Researcher: The target is 3-hydroxyacyl-CoA dehydrogenase type-2 from Colletotrichum, possibly just one domain of it: MKIEGRTFIVTGGASGIGRGCVNMVILNGGNAAVIDTNSDLGASAATELGTSMKFLHCDINITQSVTNAIKAAVDWAKEAGKPIGGIITAAGIGHSCVARKLNLLDAERVPCSYEHIETVLNVNLRGTLDPIRQLLPHLASVSPEGRDGERVL

The starting binder is an antibody Fv: VH: EVKLVESGGGLVQPGGSLRLACATSGFTFSNYGMSWVRQPPGKALEWLGFIRNKENSYTTEYSASVKGRFTISRDNSQSSLYLQMNTLRAEDSATYYCARMALFLIGVLNYWGQGTLVTVSA VL: DIVMTQSPSSLAVSAGEKVTMNCKSSQSLDDLFYFVMTLAWYQQKPGQSPKLLIYWAKMRASGVPDRFTGSGSGTDFALTISSVQAEDLAVYYCKQSRDLFTFGGGTKLEIK

Backbone model:
């Protein structure tokens, strides 16, 4: 997978494993389109990383928000002259989140609520699938004959 | 424009106390960790400690050389960082800098003040 | 505690020469969670505050000329200036951020 000269879309890229992915993309000469809900972190990242990063606020649970963010990422890749090289769906790294909330909030070891479980599942499953499906039409703009190969993530 | 301005330096006797301030502007202060760094005349830089941002509950860490004698605090409503220095010794004589810790550039001090001179002598 | 050792402590070169200064840590500075090297280089010109030069061992900060190159990994790092200019007169500090912060002792660069 070639990173240099390419733009990578990273969901959940402001924190956790997603931030690590952003760091690796930039260290290897790529651009990162960071999709996350934390606008304050995103503004700081853009200032610190300069033209190698663009922050795109997105609530990954809202399909229209994902649509808007993916389109903006694709447009930015065109403006920068660094074509989309892939998408990294790191939003919803949730198994330790559930465990950490229990450790912080419950000395009596009460199971996490069904609401917390559903939040993790929605972010992890939908939050992975929706950005990928939103990106696919933008990659398919090349003729079907020229796109029979699979894109690398 | 990010701006950091230290003040409160001066002459103090051994065993005395001094409180330094770092006035900040041009950024949302509570979003950033802040460090204090000193430099004795003609000597190397020495990190003293930092205070974390709001997301990390403003916790503090100190170098072994000043732990127990120096206290870092912040007033987020005034966008100001402080260093309370107690039980001062001659070896604490230095220029004291405040520096803003980067959020994404992990471990980086990307903005520095001009420094304020502290002289500890009898 | 991580000990940072810089060498040489000082050097003098003519304008246009290539210089390399070294920084060695007592422990690896690799961060396997964020996939970076937790080493930065700072430049301090006479009478000025320190300025960030290199982050993550090898990335130039904004506005830093191409003649400055950071390299290394693990415990051994270097800063290279490919063609020294008069304005490069400074003390150069490495700093680890793997476990709290520690500066090296500095390398003073003089221009003959």
């Amino acid at each position: 997978m070639k990173i240099e000269g390419r733009t990578f879309i990273v969901t959940g890229g402001a924190s956790g494993i997603g931030r690590g992915c952003v760091n690796m993309v930039i260290l290897n000469g790529g651009n990162a389109a960071v999709i996350d809900t934390n606008s304050d972190l995103g503004a700081s990242a853009a200032t610190e990383l300069g033209t190698s990063m663009k922050f795109l606020h997105c609530d990954i649970n809202i399909t229209q928000s994902v649509t808007n963010a993916i389109k903006a990422a694709v447009d930015w890749a065109k403006e920068a002259g660094k074509p989309i090289g892939g998408i990294i769906t790191a939003a919803g790294i949730g198994h330790s989140c559930v465990a950490r909330k229990l450790n912080l909030l419950d000395a009596e070891r009460v199971p996490c609520s069904y609401e917390h479980i559903e939040t993790v599942l929605n972010v992890n499953l939908r939050g992975t699938l929706d950005p990928i499906r939103q990106l696919l039409p933008h990659l398919a703009s090349v003729s079907p004959e020229g796109r029979d190969g699979e894109r690398v993530l | 424009e990010v701006k950091l301005v230290e003040s409160g330096g001066g002459l103090v006797q051994p065993g005395g106390s001094l409180r330094l301030a770092c006035a900040t502007s041009g950024f949302t202060f509570s979003n950033y960790g802040m460090s204090w760094v000193r430099q004795p005349p003609g000597k190397a830089l020495e990190w003293l400690g930092f205070i974390r941002n709001k997301e990390n509950s403003y916790t503090t860490e100190y170098s072994a050389s000043v732990k127990g004698r120096f206290t870092i605090s912040r007033d987020n409503s005034q966008s100001s960082l402080y260093l309370q220095m107690n039980t001062l010794r001659a070896e604490d004589s230095a220029t004291y800098y405040c520096a803003r810790m980067a959020l994404f550039l992990i471990g980086v001090l990307n903005y520095w003040g001009q420094g304020t001179l502290v002289t500890v002598s009898a | 505690d991580i000990v940072m050792t810089q060498s040489p402590s000082s050097l003098a070169v003519s304008a246009g020469e290539k210089v390399t200064m070294n920084c060695k840590s007592s422990q690896s500075l690799d961060d396997l969670f964020y996939f970076v090297m937790t080493l930065a280089w700072y430049q301090q010109k006479p009478g000025q505050s320190p300025k960030l030069l290199i982050y993550w061992a090898k990335m130039r900060a904004s506005g830093v000329p191409d003649r400055f190159t950071g390299s290394g990994s693990g415990t051994d790092f270097a800063l290279t200036i490919s063609s020294v200019q008069a304005e490069d007169l400074a003390v150069y500090y490495c700093k680890q951020s793997r476990d709290l912060f520690t500066f090296g002792g500095g390398t003073k660069l003089e221009i003959k």

Where does it sit?

Modeller: Mainly against two helical stretches of the target, Arg19 to Leu27 and Asp40 to Leu49. All the structures and binding effects here are predicted, not measured. H: and L: mark the binder's heavy and light chains, and target residues have no prefix. Numbering runs sequentially along each chain.

In CDR-H3, H:Leu103, H:Phe104 and H:Leu105 hydrogen-bond to Glu48 through their backbone, while their side chains lie against a patch that includes Leu41, Ala45 and Leu49. The light chain's CDR-L1 and CDR-L2 cover the stretch from Arg19 to Leu27. Each variant is compared with the reference, the best design so far, which at first is this one.

Researcher: What does H:Leu103Ala do?

Modeller: It leaves the modelled interaction about the same. Alanine keeps the backbone hydrogen bond to Glu48 but gives up the one to Arg19, along with leucine's packing against Leu41 and Ser44. H:Phe104 also loses touch with Leu41. The large side chain seems dispensable, but the reference stays as it is.

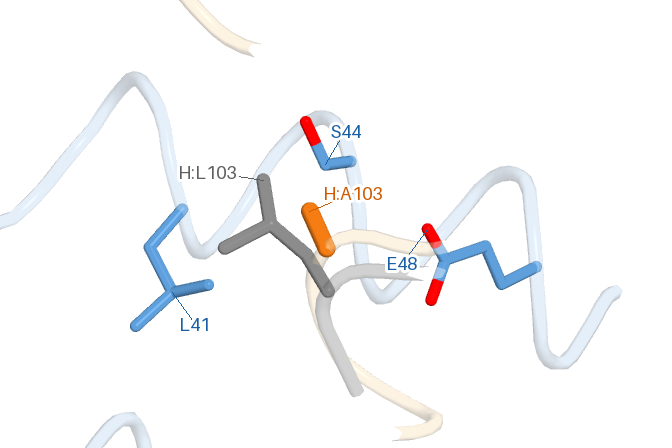
H:Leu103Ala is shown with the old side chain in gray, the new one in orange, and target residues Leu41, Ser44 and Glu48 in blue. Only one of the repeated predictions is pictured each time, with dashes for its possible hydrogen bonds; the text goes by what most predictions agree on, which may be fewer bonds.

Researcher: And H:Tyr32Glu/H:Leu105Ile?

Modeller: No real change is expected, so the pair is not kept. In CDR-H1, tyrosine's hydrogen bond to Ser44 gives way to a negative charge near the likewise negative Glu48. Isoleucine preserves leucine's contacts with Glu48 and Leu49. Elsewhere, H:Ala102 gains packing with Glu48, L:Val36 with Leu27 and L:Trp56 with Leu49, while H:Leu103 loses its bond to Arg19 and H:Phe104 its contact with Leu41. Gains and losses may cancel.

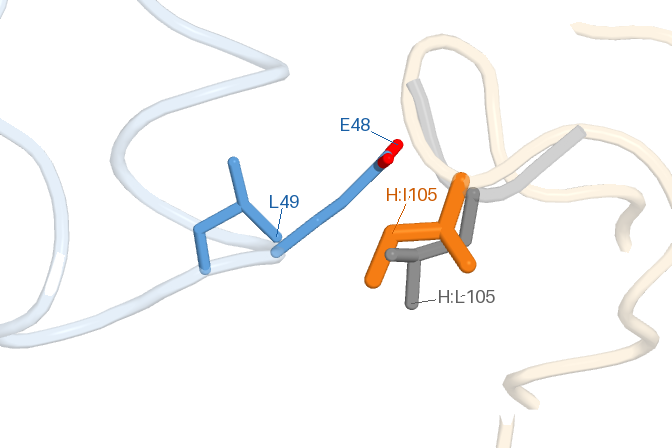
H:Leu105Ile is shown with target residues Glu48 and Leu49.

Researcher: What about H:Leu103Ala/H:Leu105Ile?

Modeller: The modelled interaction gets stronger, and this becomes the reference. Alanine sheds the packing against Leu41 and Ser44 but retains its backbone bonds to Arg19 and Glu48, and isoleucine holds leucine's contacts. H:Phe104 adds a backbone bond to Arg19, H:Ala102 meets Glu48, and L:Trp56 reaches Leu49. The loop may settle better with both swaps. Since alanine alone changes little and isoleucine is never tried alone, the credit goes to the pair.

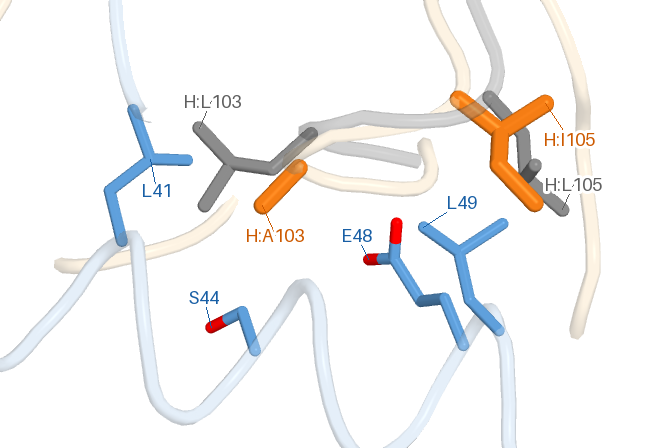
H:Leu103Ala/H:Leu105Ile is shown with target residues Leu41, Ser44, Glu48 and Leu49.

Researcher: How does H:Phe104Asp fare?

Modeller: It is expected to hurt badly. In the reference, phenylalanine lies between the helices against Arg19, Val22, Leu41, Ala45 and Leu49, with its backbone bonded to Arg19 and Glu48. With aspartate, the binder cannot be placed reliably, so there are no new contacts to read. A short, charged side chain probably suits this largely nonpolar pocket poorly.

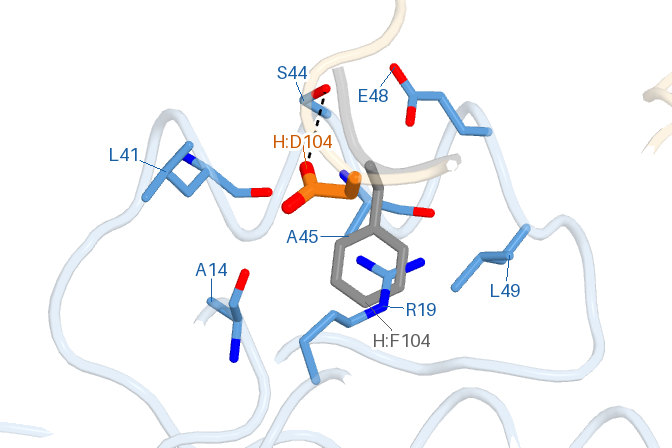
H:Phe104Asp is shown with target residues including Arg19, Leu41, Ala45 and Leu49.

Researcher: What happens with L:Tyr34His/L:Tyr55Phe?

Modeller: The modelled interaction holds roughly steady, and the reference stands. Histidine in CDR-L1 keeps the backbone bond to Asn23 but loses tyrosine's packing against Arg19. At framework position L:55, phenylalanine touches Leu49 as tyrosine does, so that contact appears not to need the hydroxyl. H:Asn31 gains a hydrogen bond to Asp40, while H:Ala103 and H:Phe104 lose their backbone bonds to Arg19.

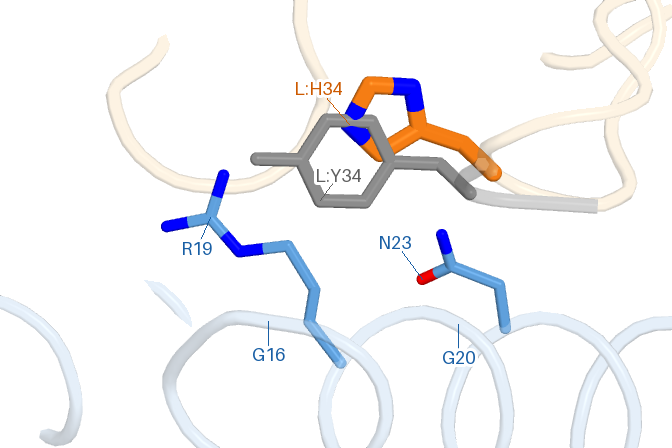
L:Tyr34His is shown with target residues Gly16, Arg19, Gly20 and Asn23.

Researcher: And H:Phe104Leu?

Modeller: The modelled interaction gets much weaker. No trustworthy arrangement of the complex emerges to compare with the ring's contacts. Leucine is nonpolar too, so hydrophobicity alone seems insufficient, and the ring's size and flatness may matter.

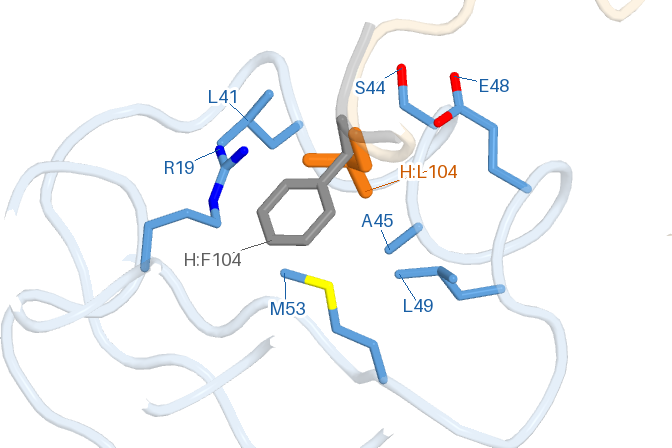
H:Phe104Leu is shown with target residues including Arg19, Leu41, Ala45 and Leu49.

Researcher: What does H:Phe104Glu give?

Modeller: A far weaker modelled interaction, with the binder's position left uncertain. Glutamate reaches farther than aspartate, but taking phenylalanine's place would still put a carboxylate among nonpolar side chains and near Glu48. Stripping water from that charge is likely to be costly.

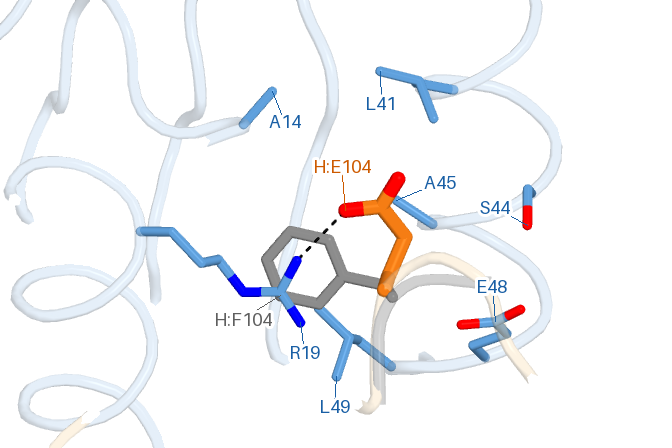
H:Phe104Glu is shown with target residues including Arg19, Leu41, Glu48 and Leu49.

Researcher: How about H:Ala103Arg?

Modeller: That swap is expected to hurt. Arginine forms a salt bridge with Asp40, lies against Leu41 and Ser44, and keeps the backbone bond to Glu48. However, both it and H:Phe104 lose their backbone bonds to Arg19, and H:Phe104 loses contact with Leu41. The salt bridge may not repay the disturbance a long, charged side chain causes in the loop. Similar losses are tolerated in other variants, though, so the contacts explain this only partly.

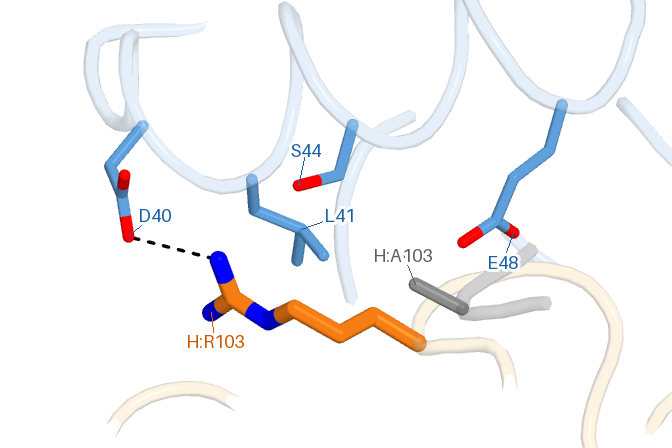
H:Ala103Arg is shown with target residues Asp40, Leu41, Ser44 and Glu48.

Researcher: And H:Phe104Ile?

Modeller: It is expected to hurt a great deal, and it yields no dependable picture of the complex. Isoleucine branches close to the backbone and probably cannot span the space from Arg19 to Leu49 as the ring does.

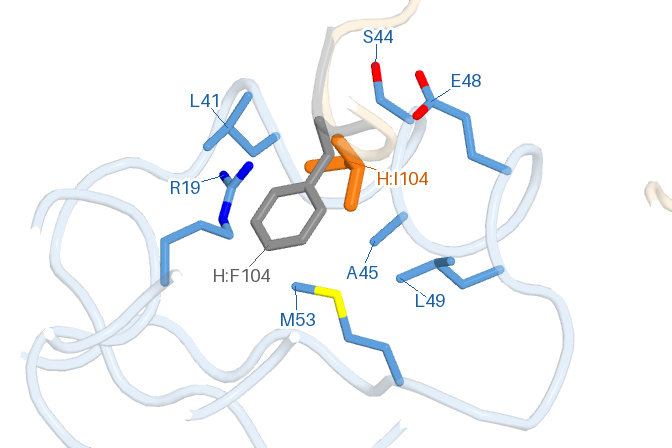
H:Phe104Ile is shown with target residues including Arg19, Leu41, Ala45 and Leu49.

Researcher: What comes of H:Phe104Leu/L:Phe35Tyr?

Modeller: The modelled interaction weakens sharply. In the reference, L:Phe35 of CDR-L1 rests against Gly20 and Met24, but the variant's placement is too uncertain to assign contacts to either new residue. H:Phe104Leu causes a large predicted loss by itself, so this says little about L:Phe35Tyr.

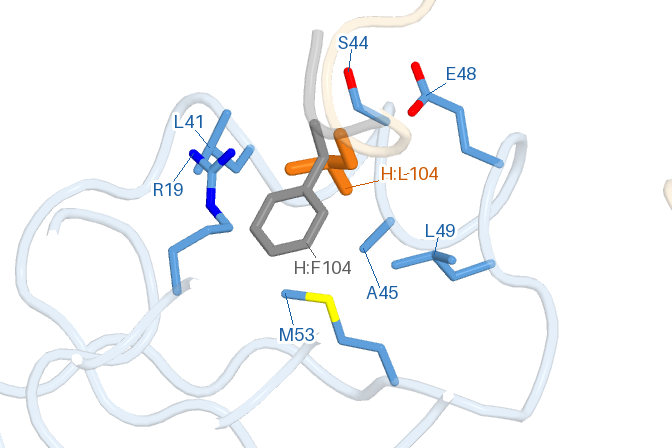
H:Phe104Leu is shown with target residues including Leu41, Ala45, Leu49 and Met53.

Researcher: What about H:Phe104Tyr?

Modeller: This swap is expected to help, and it joins H:Leu103Ala/H:Leu105Ile in the reference. Tyrosine keeps the backbone bonds to Arg19 and Glu48 and the packing against Arg19, Leu41, Ala45 and Leu49, while touching Asn23 in place of Val22. Its hydroxyl adds hydrogen bonds to Asn23 and the backbone of Arg19, although H:Ala103 loses its own bond to Arg19. The likely advantage is a ring that still fills the pocket and now finds polar partners at its edge.

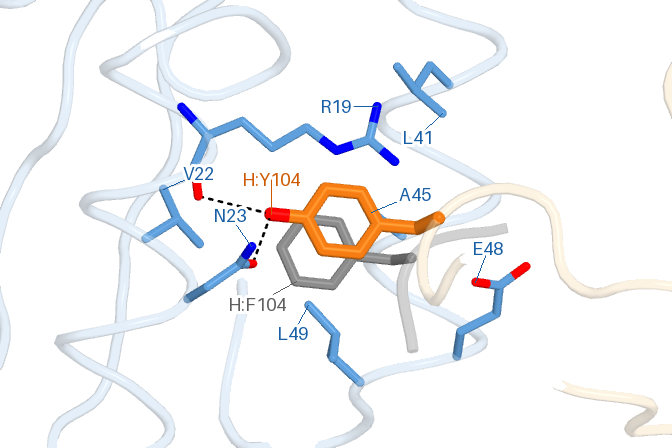
H:Phe104Tyr is shown with target residues including Arg19, Val22, Asn23 and Leu49.

Researcher: How does H:Tyr104Lys compare?

Modeller: The modelled interaction becomes far weaker, and no reliable binding position is found. Lysine can donate hydrogen bonds, but its flexible, charged chain presumably cannot replace tyrosine's broad contact with Leu41, Ala45 and Leu49. Neither sign of charge appears to suit this position.

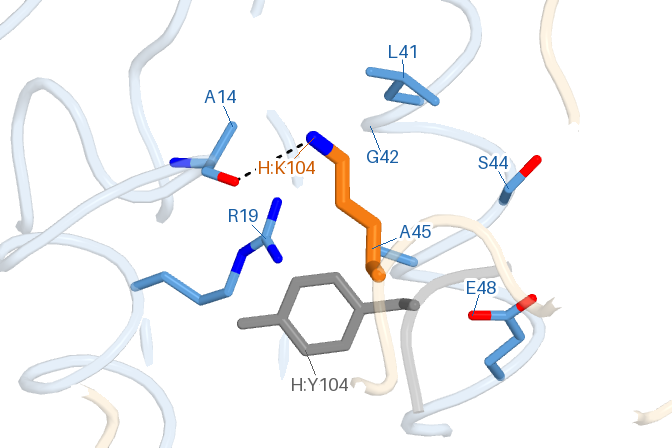
H:Tyr104Lys is shown with target residues including Arg19, Leu41, Ala45 and Glu48.

Researcher: What does L:Trp56Val do?

Modeller: It is expected to hurt severely. This CDR-L2 tryptophan spans both helices, touching Asn23, Leu27 and Leu49, whereas valine only grazes Leu27. H:Tyr104 changes too, losing its hold on Asn23 and its side-chain bond to the Arg19 backbone. It instead bonds to the backbone of Gly13 and lies against Ala14 and Val22. Tryptophan may therefore both supply packing and help keep the heavy-chain ring in position.

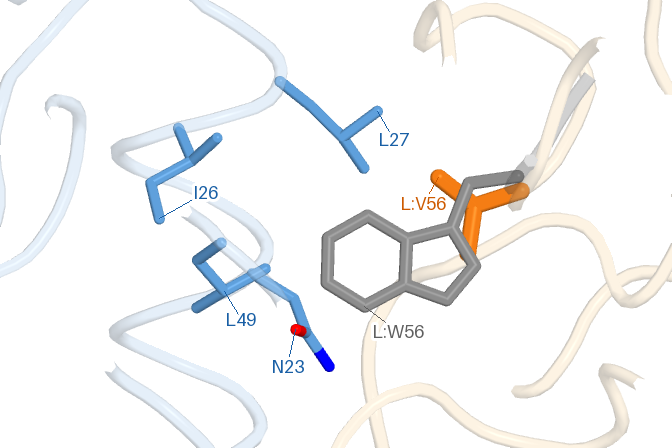
L:Trp56Val is shown with target residues Asn23, Ile26, Leu27 and Leu49.

Researcher: And H:Ile105Trp?

Modeller: The modelled interaction gets much weaker. Isoleucine sits against Glu48 and Leu49 with its backbone bonded to Glu48, while the tryptophan variant has no convincing fit to the target. Leucine and isoleucine are both accommodated here, so the indole may simply be too bulky.

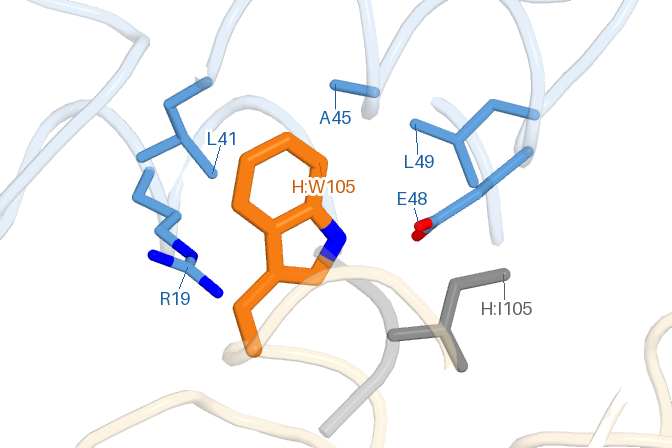
H:Ile105Trp is laid onto the earlier design's pose, with target residues Arg19, Leu41, Ala45, Glu48 and Leu49.

Researcher: What happens with L:Arg98Asp?

Modeller: It is expected to make little difference, and it is not carried forward. Neither residue at this CDR-L3 position keeps up a contact with the target, which may be why even a charge reversal is tolerated.

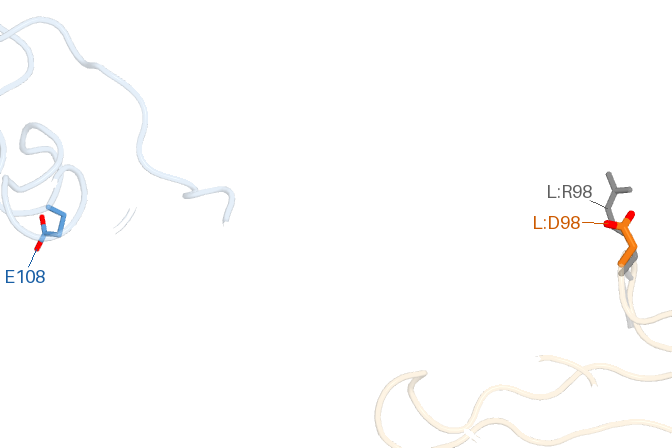
L:Arg98Asp is shown with target residue Glu108.

Researcher: How about L:Phe33Gln?

Modeller: The modelled interaction gets stronger, making this the new reference. Phenylalanine at this CDR-L1 position has no consistent contact with the target, and the more polar glutamine only brushes Gly20. The contacts do not explain the gain.

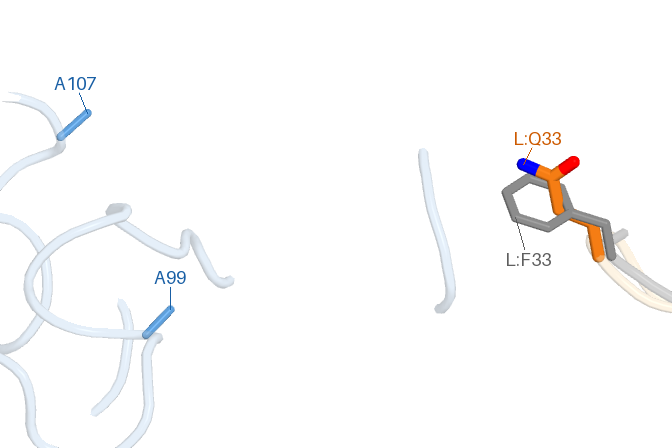
L:Phe33Gln is shown with target residues Ala99 and Ala107.

Researcher: Which design is best overall?

Modeller: The one carrying H:Leu103Ala/H:Phe104Tyr/H:Leu105Ile/L:Phe33Gln: VH: EVKLVESGGGLVQPGGSLRLACATSGFTFSNYGMSWVRQPPGKALEWLGFIRNKENSYTTEYSASVKGRFTISRDNSQSSLYLQMNTLRAEDSATYYCARMAAYIIGVLNYWGQGTLVTVSA VL: DIVMTQSPSSLAVSAGEKVTMNCKSSQSLDDLQYFVMTLAWYQQKPGQSPKLLIYWAKMRASGVPDRFTGSGSGTDFALTISSVQAEDLAVYYCKQSRDLFTFGGGTKLEIK

Its modelled interaction is far stronger than the starting design's, though confidence in the predicted interface is only moderate.

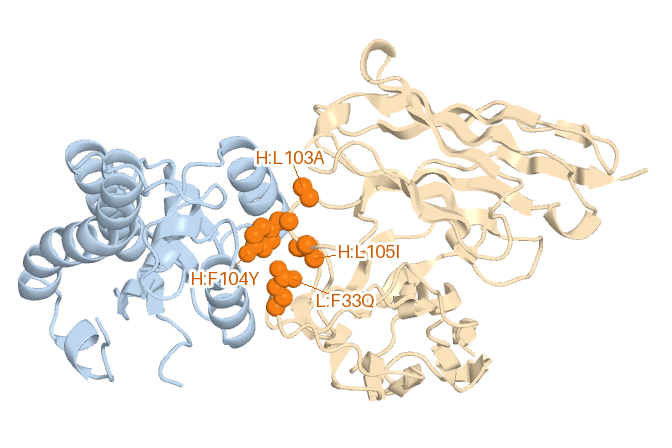
The whole final complex is shown with the target in pale blue, the binder in pale orange, and side chains that differ from the start as orange spheres.

Researcher: What does this target want from a binder?

Modeller: The predictions favor an aromatic ring at H:104 between the helices, preferably tyrosine, which combines nonpolar packing with a hydrogen bond to Asn23. They favor flanking it with a small alanine at H:103 and isoleucine at H:105, taken together, with the backbone of this stretch bonded to Glu48. On the light chain, they favor a broad tryptophan at L:56 across Asn23, Leu27 and Leu49, and glutamine over phenylalanine at L:33, for unclear reasons.

Around that core, H:Tyr32 bonds to Ser44, L:Tyr34 through L:Val36 cover Arg19, Gly20, Asn23 and Met24, L:Tyr55 meets Leu49, and L:Lys58 and L:Met59 meet Leu27, although no variant isolates their contributions. The predictions argue against charged or aliphatic residues at H:104, arginine at H:103 despite its salt bridge, the bulk of tryptophan at H:105, and shrinking L:Trp56 to valine.